# Side-chain replacements in a minibinder for a HIT protein

Our target was the cell-cycle regulation histidine triad (HIT) protein from Bacillota: MENECVFCKVEIDPSQSIILSNEYSLFLQLNDATEKGVPLEGAGIIVPKAHRKTVFDLTEDEWKSTYELLKEAKNWIDVHHQPNGYNIGWNAGETAGQHIFHAHMHILPRYDDEKYVGKGIRALFKQSDNRT

The starting minibinder had this sequence: NLTREQQIQLIAEEIFERAAERKFEEGLSEDEMFDVFFDAMKEEFGDEVSDEKIAFFFTMLSIKYGLPNQ

This is the structural model for those sequences.
């Protein structure tokens, strides 16, 4: 499990970069694959360095470290990309859309020129056919 | 001039875009979109790209492009 985990082997994975780190946490982004793209800027994840399956498995020290790194990540993203807002969240469990069982907090910068401005995390859950 | 890793990611981005278009056009759930993406990646790359890496691309591309369900 840990030997195959992309978030346990960040230093040797050429697809991702460590943007910021602190004692227990890493702020990670997908690397650019091409010279042509202008990627939508600043999105990334914060993960514990230790292999914890979900956010509910973080220790108190890991949770505090994650919170502190989130503030640092926000400042970094603000300086580099100047977003207008953020969606921040965790998917915990397969039913909630978790596909990699190393806990990761999504940080999604939002911009006023987006087509779907004002659609937050709950947009899917408001559909009438979601449960029945 | 692209490395093999960069080529894989470029193709993964194309596959992700097609899966997202299909999700929108057909009303697929997040899980259905993941399955479409996963199956296309396996068809393209076989064992060259691990299941964990496929899930990684799906996760990070969903965040990068700000699609519904993120």
């Amino acid at each position: 499990m840990e030997n195959e985990c992309v978030f346990c082997k960040v230093e040797i994975d050429p697809s991702q970069s460590i943007i910021l780190s602190n004692e227990y946490s890493l702020f990670l982004q997908l690397n650019d694959a091409t010279e042509k793209g202008v990627p939508l800027e600043g999105a990334g994840i914060i993960v514990p360095k230790a292999h914890r399956k979900t956010v509910f498995d973080l220790t108190e020290d890991e949770w505090k470290s994650t919170y502190e790194l989130l503030k640092e990540a926000k400042n970094w993203i603000d300086v580099h990309h100047q977003p207008n807002g953020y969606n921040i969240g965790w998917n915990a469990g397969e039913t909630a859309g978790q596909h990699i069982f190393h806990a990761h907090m999504h940080i999604l910068p939002r911009y006023d020129d987006e087509k779907y401005v004002g659609k937050g995390i709950r947009a899917l859950f408001k559909q009438s056919d979601n449960r029945t | 001039n692209l490395t093999r890793e960069q080529q894989i990611q470029l193709i993964a981005e194309e596959i992700f875009e097609r899966a997202a278009e299909r999700k929108f056009e057909e009303g697929l759930s997040e899980d259905e979109m993941f399955d479409v993406f996963f199956d296309a990646m396996k068809e393209e790359f076989g064992d060259e790209v691990s299941d964990e890496k496929i899930a990684f691309f799906f996760t990070m591309l969903s965040i990068k492009y700000g699609l519904p369900n993120q």

Every structure and outcome here was predicted by a model, and none was tested in the laboratory.

## The helices and the tail

The first candidate changed binder glutamine 9 to tryptophan and isoleucine 63 to serine. With these replacements, predicted binding weakened sharply, and the start remained our baseline. Gln9 had hydrogen-bonded to the backbone of target Asn31, while Ile63 had rested against target Ala43, His106 and Leu108. The candidate could not be placed reliably, so losing either the amide or the nonpolar bulk may have been responsible.

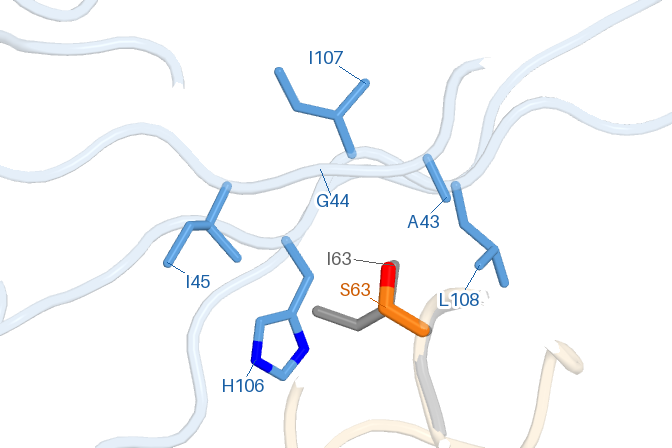
Binder isoleucine 63 to serine, overlaid on the earlier pose near target Ala43, His106 and Leu108, with the old side chain gray, the new orange and target residues blue. The close-ups each come from a single predicted structure, whose polar contacts are dashed; the text goes by what most predictions agree on, which may be fewer bonds.

In the case of binder alanine 55 to asparagine and phenylalanine 58 to glutamine, affinity was expected to decrease, and neither was kept. Both original residues had touched target His99, and Ala55 also met Ile100 beside it. No dependable pose emerged, but polar amides may have suited this patch poorly.

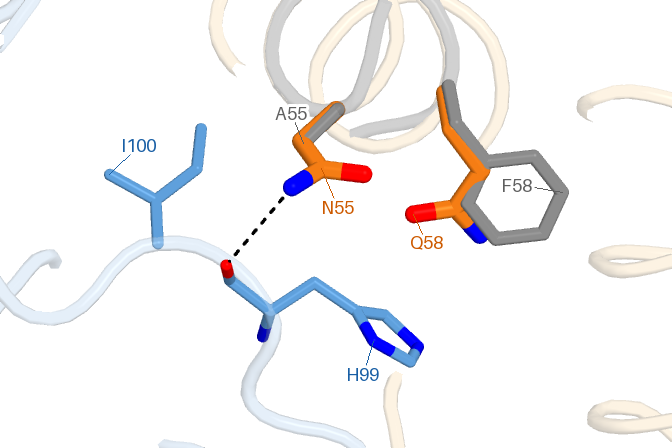
Binder alanine 55 to asparagine and phenylalanine 58 to glutamine, beside target His99 and Ile100.

When binder aspartate 31 to histidine and glutamine 70 to leucine were modeled, the complex was essentially unaffected, so the baseline stood. His31 only grazed target Glu94, much as the aspartate had. Leu70 found new contacts with target Gly89 and His106, yet the pair brought no net benefit.

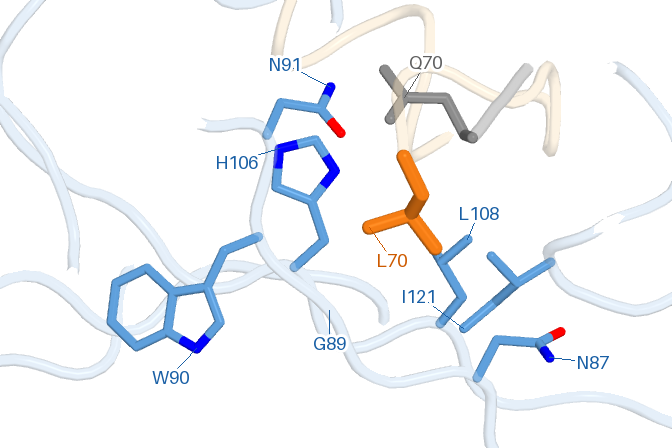
Binder glutamine 70 to leucine, near target Gly89, His106 and Leu108.

Proline 68 to alanine and asparagine 69 to leucine on the binder: predicted binding went far up, making this the new baseline. These tail positions had hardly engaged the target. Now the pose shifted, Ala68 met target His106 and Leu108, and Leu69 lay across target Asn87, Ile88, Gly89 and His106. Covering those strands with a nonpolar side chain plausibly helped, though removing proline's backbone constraint may also have mattered.

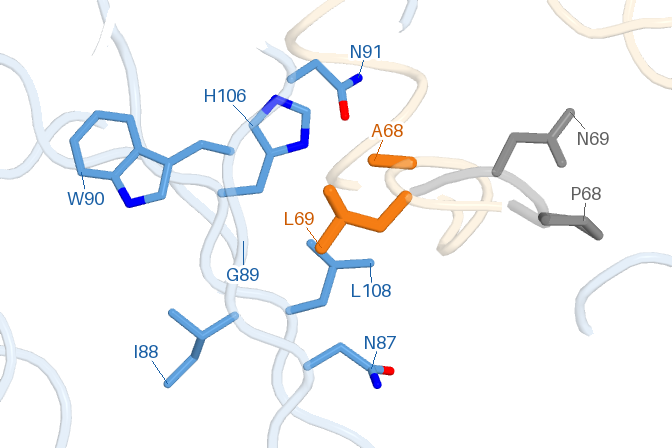
Binder proline 68 to alanine and asparagine 69 to leucine near target Asn87, Gly89 and His106, with the old binder overlaid on the new pose.

The complex with a binder bearing tyrosine 65 to methionine and leucine 69 to asparagine was likely much looser than the baseline, and both were dropped. Met65 only brushed target Pro39, where the tyrosine had rested. As the pose shifted, Asn69 made no lasting contact and binder Ala68 lost its packing too. That supported a role for Leu69 without isolating it.

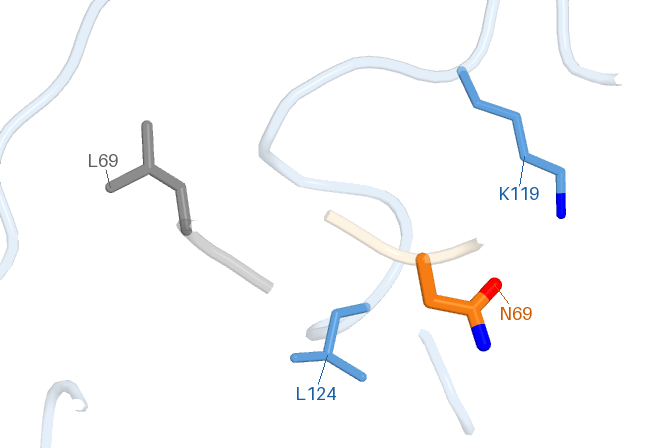
Binder leucine 69 to asparagine, with target Lys119 and Leu124 and the old binder overlaid on the new pose.

With binder methionine 60 to tryptophan and tyrosine 65 to phenylalanine, computed binding fell steeply, leaving the baseline in place. Met60 had fitted against target Gln29, Leu30 and Ile45, and Tyr65 against target Pro39. A rigid indole may have been too bulky, but without a trustworthy pose we could not separate that from the loss of tyrosine's hydroxyl.

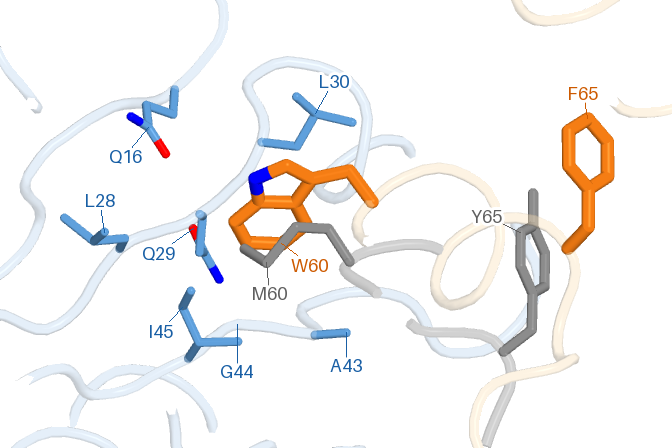
Binder methionine 60 to tryptophan and tyrosine 65 to phenylalanine, with target Gln29, Leu30 and Ile45.

Given binder glutamate 30 to tyrosine and isoleucine 63 to valine, affinity was predicted to increase, and both entered the baseline. Glu30 had hydrogen-bonded to target His99; Tyr30 instead lay against target Gly97 and His99, while binder Asp31 picked up a hydrogen bond to that histidine. The smaller Val63 kept target Ala43, Gly44 and His106 but released Leu108. Binder Met60 also gained target Phe7 and Leu28, suggesting a closer fit that either replacement could have allowed.

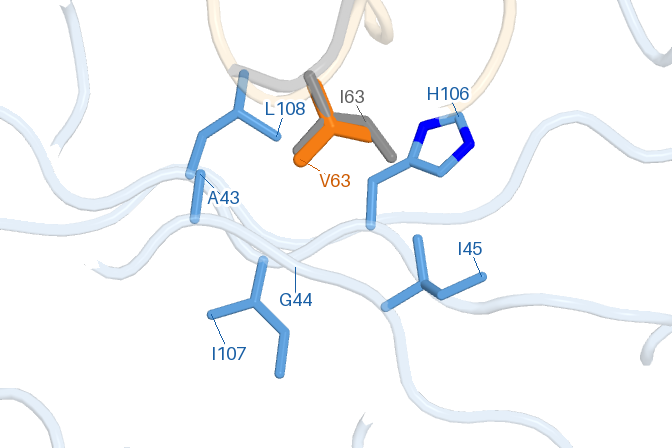
Binder isoleucine 63 to valine, facing target Ala43, Gly44 and His106.

## Helix 3 and its surroundings

When binder methionine 60 to valine was modeled, the complex was strongly destabilized, so methionine stayed. Its long, flexible side chain had reached target Phe7, Leu28, Gln29, Leu30 and Ile45. The candidate gave no convincing pose, but since valine is also nonpolar, reach and shape probably mattered here. Valine's weaker preference for helices may have added to the cost.

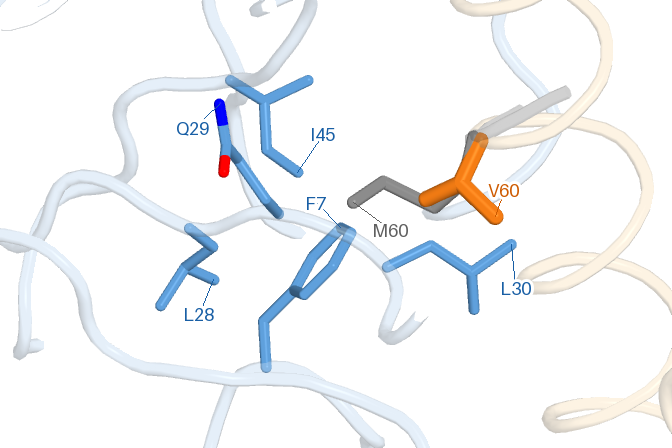
Binder methionine 60 to valine, among target Phe7, Leu28, Leu30 and Ile45.

Alanine 68 to glutamine on the binder: predicted binding went far down against the baseline, and alanine was retained. Both residues touched target His106 and hydrogen-bonded to target Asn91, alanine through its backbone. Elsewhere, however, binder Met60, Lys64 and Leu69 lost target Leu28, Leu30 and Ile88, respectively. The larger side chain may have nudged its neighbors out of place.

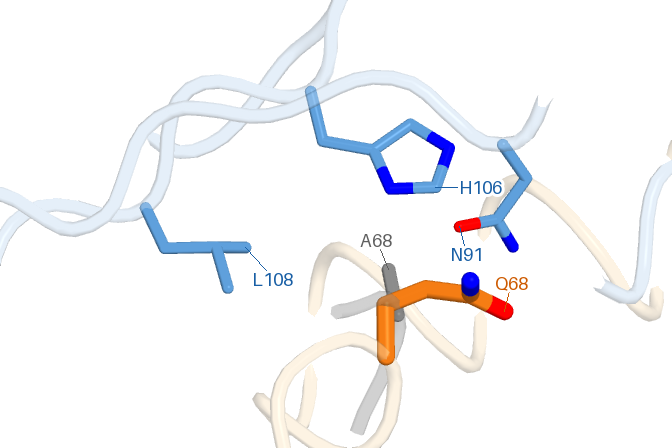
Binder alanine 68 to glutamine, beside target Asn91, His106 and Leu108.

The complex with a binder carrying phenylalanine 56 to glycine and phenylalanine 57 to tyrosine was likely looser, and the baseline stood. Phe56 had covered target Val6, Phe7, Ser15, Gln16 and Leu30, whereas glycine scarcely reached the surface. Tyr57 only skimmed target Leu30, where phenylalanine had packed. Lost nonpolar contact was a plausible cause, with the share of each replacement unresolved.

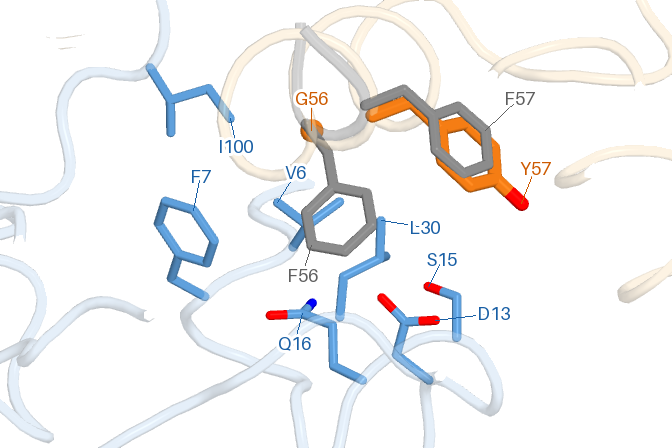
Binder phenylalanine 56 to glycine and phenylalanine 57 to tyrosine, near target Val6, Phe7 and Leu30.

With binder glutamate 21 to histidine, over in helix 1, predicted binding held steady, and the replacement was not carried forward. Glu21 had only a glancing contact with target Arg122, and histidine found no regular partner. The opposite charges had apparently contributed little.

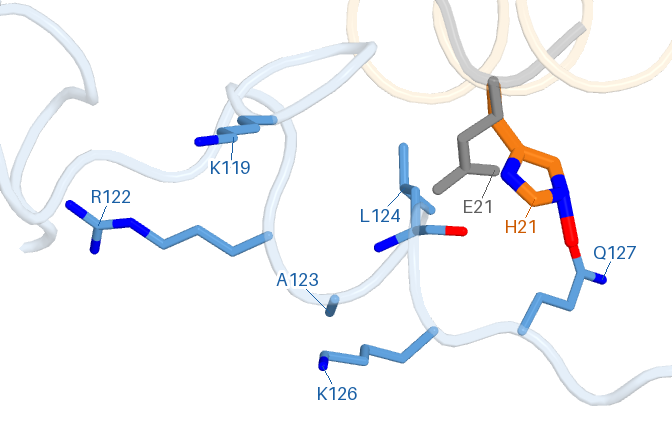
Binder glutamate 21 to histidine, near target Arg122.

In the case of binder leucine 61 to tryptophan and leucine 69 to phenylalanine, affinity was expected to decrease, so both leucines stayed. Trp61 still met target Leu30, and Phe69 kept the strand contacts while adding target Leu108. Yet binder Glu5, Gln9 and Phe56 lost target Pro14, Leu30 and Ser15, respectively. Accommodating one or both rings may have disturbed the wider fit.

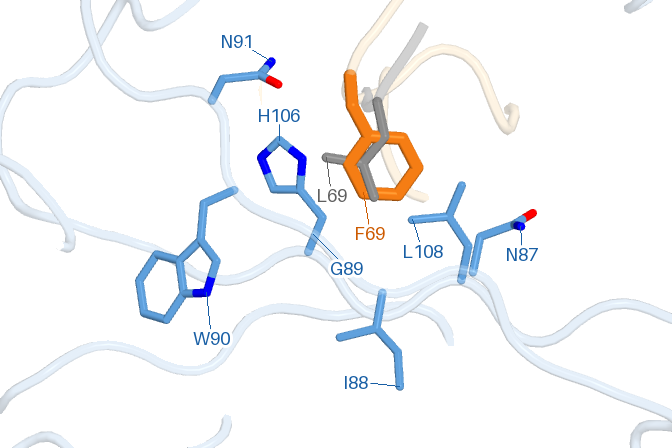
Binder leucine 69 to phenylalanine, against target Asn87, Gly89, His106 and Leu108.

When binder glutamine 9 to phenylalanine was modeled, the complex was destabilized, and glutamine was kept. The ring touched target Leu30, Asp32, Ala33 and Thr34, but could not supply glutamine's hydrogen bond to the backbone of target Asn31. Binder Glu13 also came close to target Asp32, another negative charge. Those polar costs seemed to outweigh the broader packing.

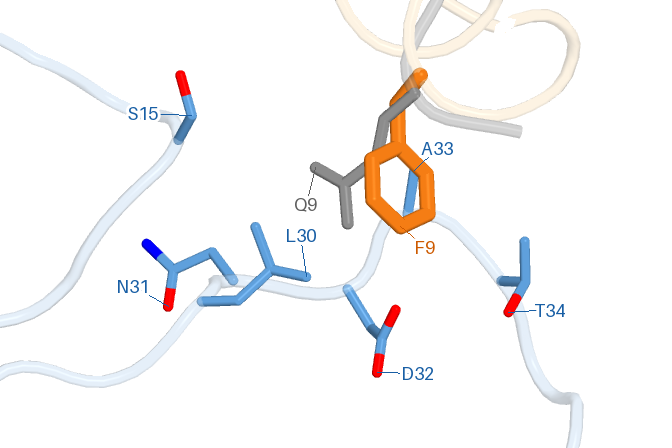
Binder glutamine 9 to phenylalanine, alongside target Leu30 through Thr34.

Phenylalanine 56 to arginine and methionine 60 to glutamate on the binder: computed binding dropped far below the baseline, and neither was adopted. The original side chains had shared a largely nonpolar surface around target Phe7 and Leu30. No reliable pose was found, but burying charges there would probably have carried a heavy cost in lost hydration.

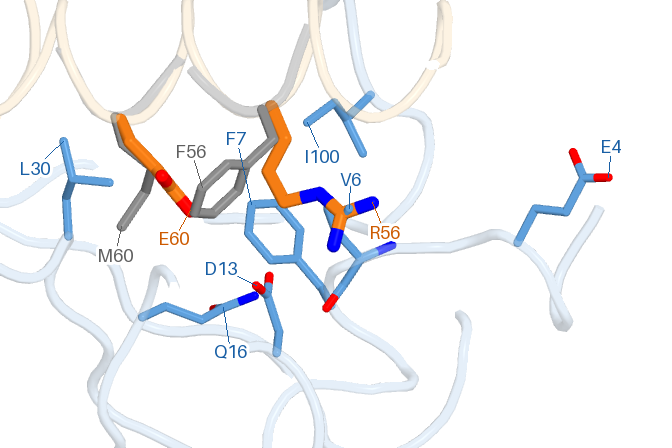
Binder phenylalanine 56 to arginine and methionine 60 to glutamate, overlaid on the earlier pose near target Val6, Phe7 and Leu30.

The complex with a binder bearing alanine 68 to histidine was likely much looser than the baseline, so alanine remained. Histidine still touched target His106 and hydrogen-bonded to target Asn91. As with glutamine, though, binder Met60 and Lys64 lost contacts, and this time Leu69 left target Gly89. Both results suggested little spare room at position 68.

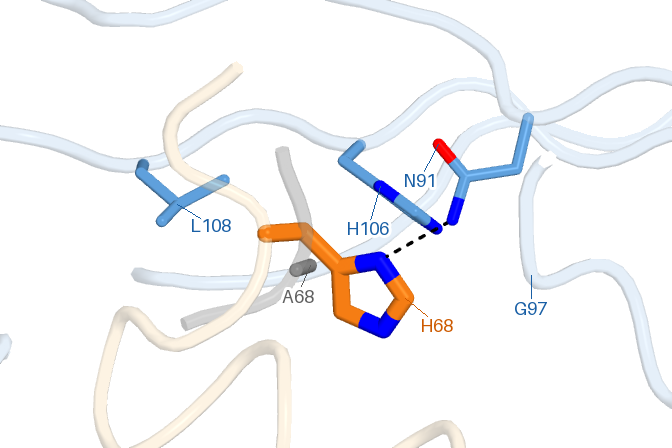
Binder alanine 68 to histidine, near target Asn91, Gly97 and His106.

## Around target His99 and Leu30

With binder aspartate 31 to asparagine, predicted binding improved, and this became the baseline. The hydrogen bond to target His99 remained, and another formed to the backbone of target Glu94. Unlike charged aspartate, asparagine can donate a hydrogen bond, which probably helped. Removing a negative charge near Glu94 may have contributed, although the earlier candidate with histidine here had shown no gain.

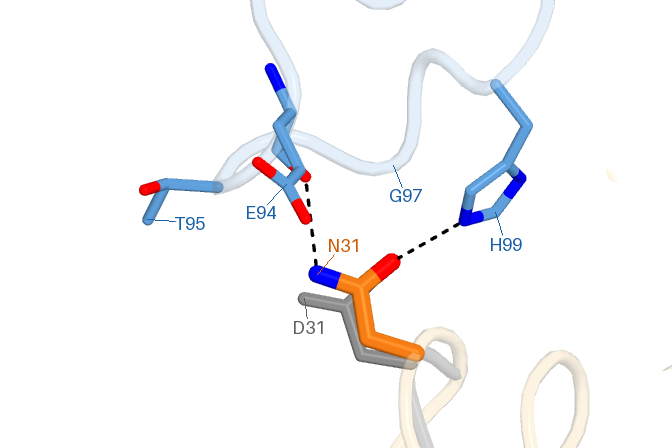
Binder aspartate 31 to asparagine, beside target Glu94 and His99.

Given binder phenylalanine 56 to leucine, affinity was expected to stay put, and the baseline kept phenylalanine. Leucine held on to target Val6, Phe7 and Gln16 while giving up Ser15 and Leu30. An aromatic ring therefore seemed dispensable, provided a sizable nonpolar side chain remained.

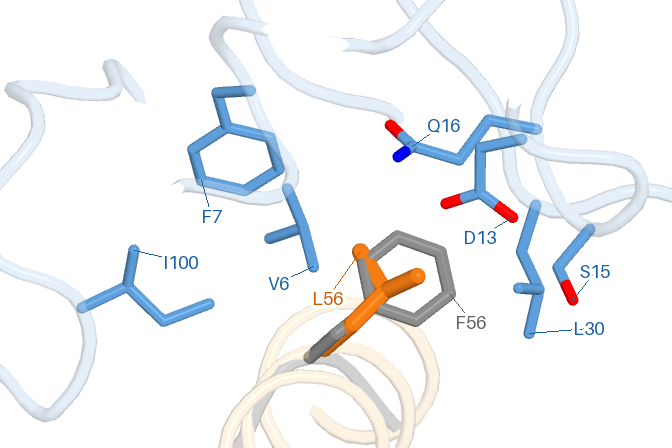
Binder phenylalanine 56 to leucine, facing target Val6, Phe7 and Gln16.

When binder phenylalanine 34 to leucine was modeled, the complex was destabilized, and the replacement was set aside. Leucine still touched target His99, but binder Tyr30 and Ala55 both lost their packing against that histidine. The same exchange tolerated at position 56 was costly here, perhaps because this ring organized its neighbors.

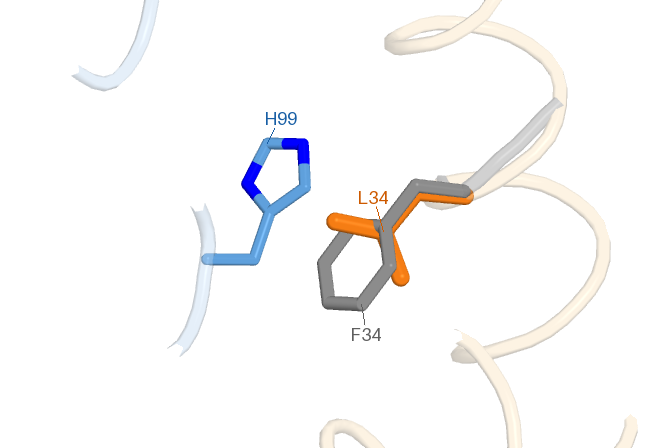
Binder phenylalanine 34 to leucine, next to target His99.

Leucine 61 to aspartate on the binder: predicted binding went down against the baseline, and leucine stayed. It had rested on target Leu30, which aspartate hardly reached, and binder Phe57 lost that contact as well. A short, charged side chain was probably a poor partner for this nonpolar spot.

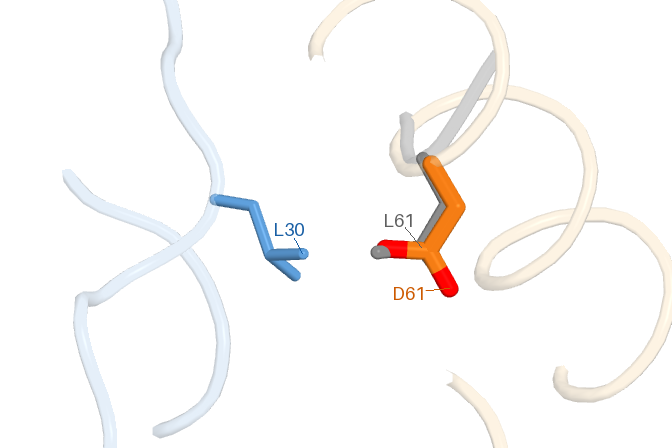
Binder leucine 61 to aspartate, next to target Leu30.

## The whole interface

The best design overall, predicted to bind far better than the start, had this sequence: NLTREQQIQLIAEEIFERAAERKFEEGLSYNEMFDVFFDAMKEEFGDEVSDEKIAFFFTMLSVKYGLALQ

It carried glutamate 30 to tyrosine, aspartate 31 to asparagine, isoleucine 63 to valine, proline 68 to alanine and asparagine 69 to leucine, and its interface was modeled with confidence.

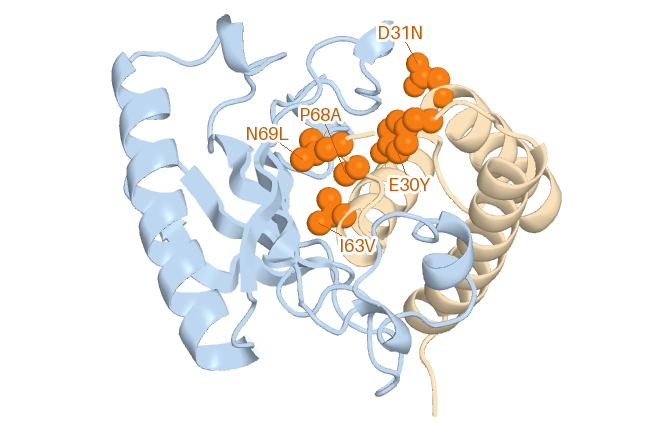
The final complex, with the target pale blue, the binder pale orange and side chains that differ from the start as orange spheres.

So what did this target want from a binder? The predictions favored a nonpolar face on helix 3 against target Phe7, Leu30 and Ile45, with flexible methionine at binder position 60, phenylalanine or leucine at 56, and leucine at 61. Near target His106, they favored a small alanine at 68, along with Val63 and Leu69, although those two were never changed alone. Around target His99, they preferred the binder's Phe34 ring and Asn31 amide, accompanied by Tyr30, which was also never isolated. Binder Gln9 supplied another useful amide for bonding to the target's backbone.

The predictions argued against charges on the nonpolar face, a short branched residue at 60, bulk at 68, and trading the hydrogen bond at 9 for a ring. Throughout, a side chain had to be judged by what happened to its neighbors as well as by what it touched.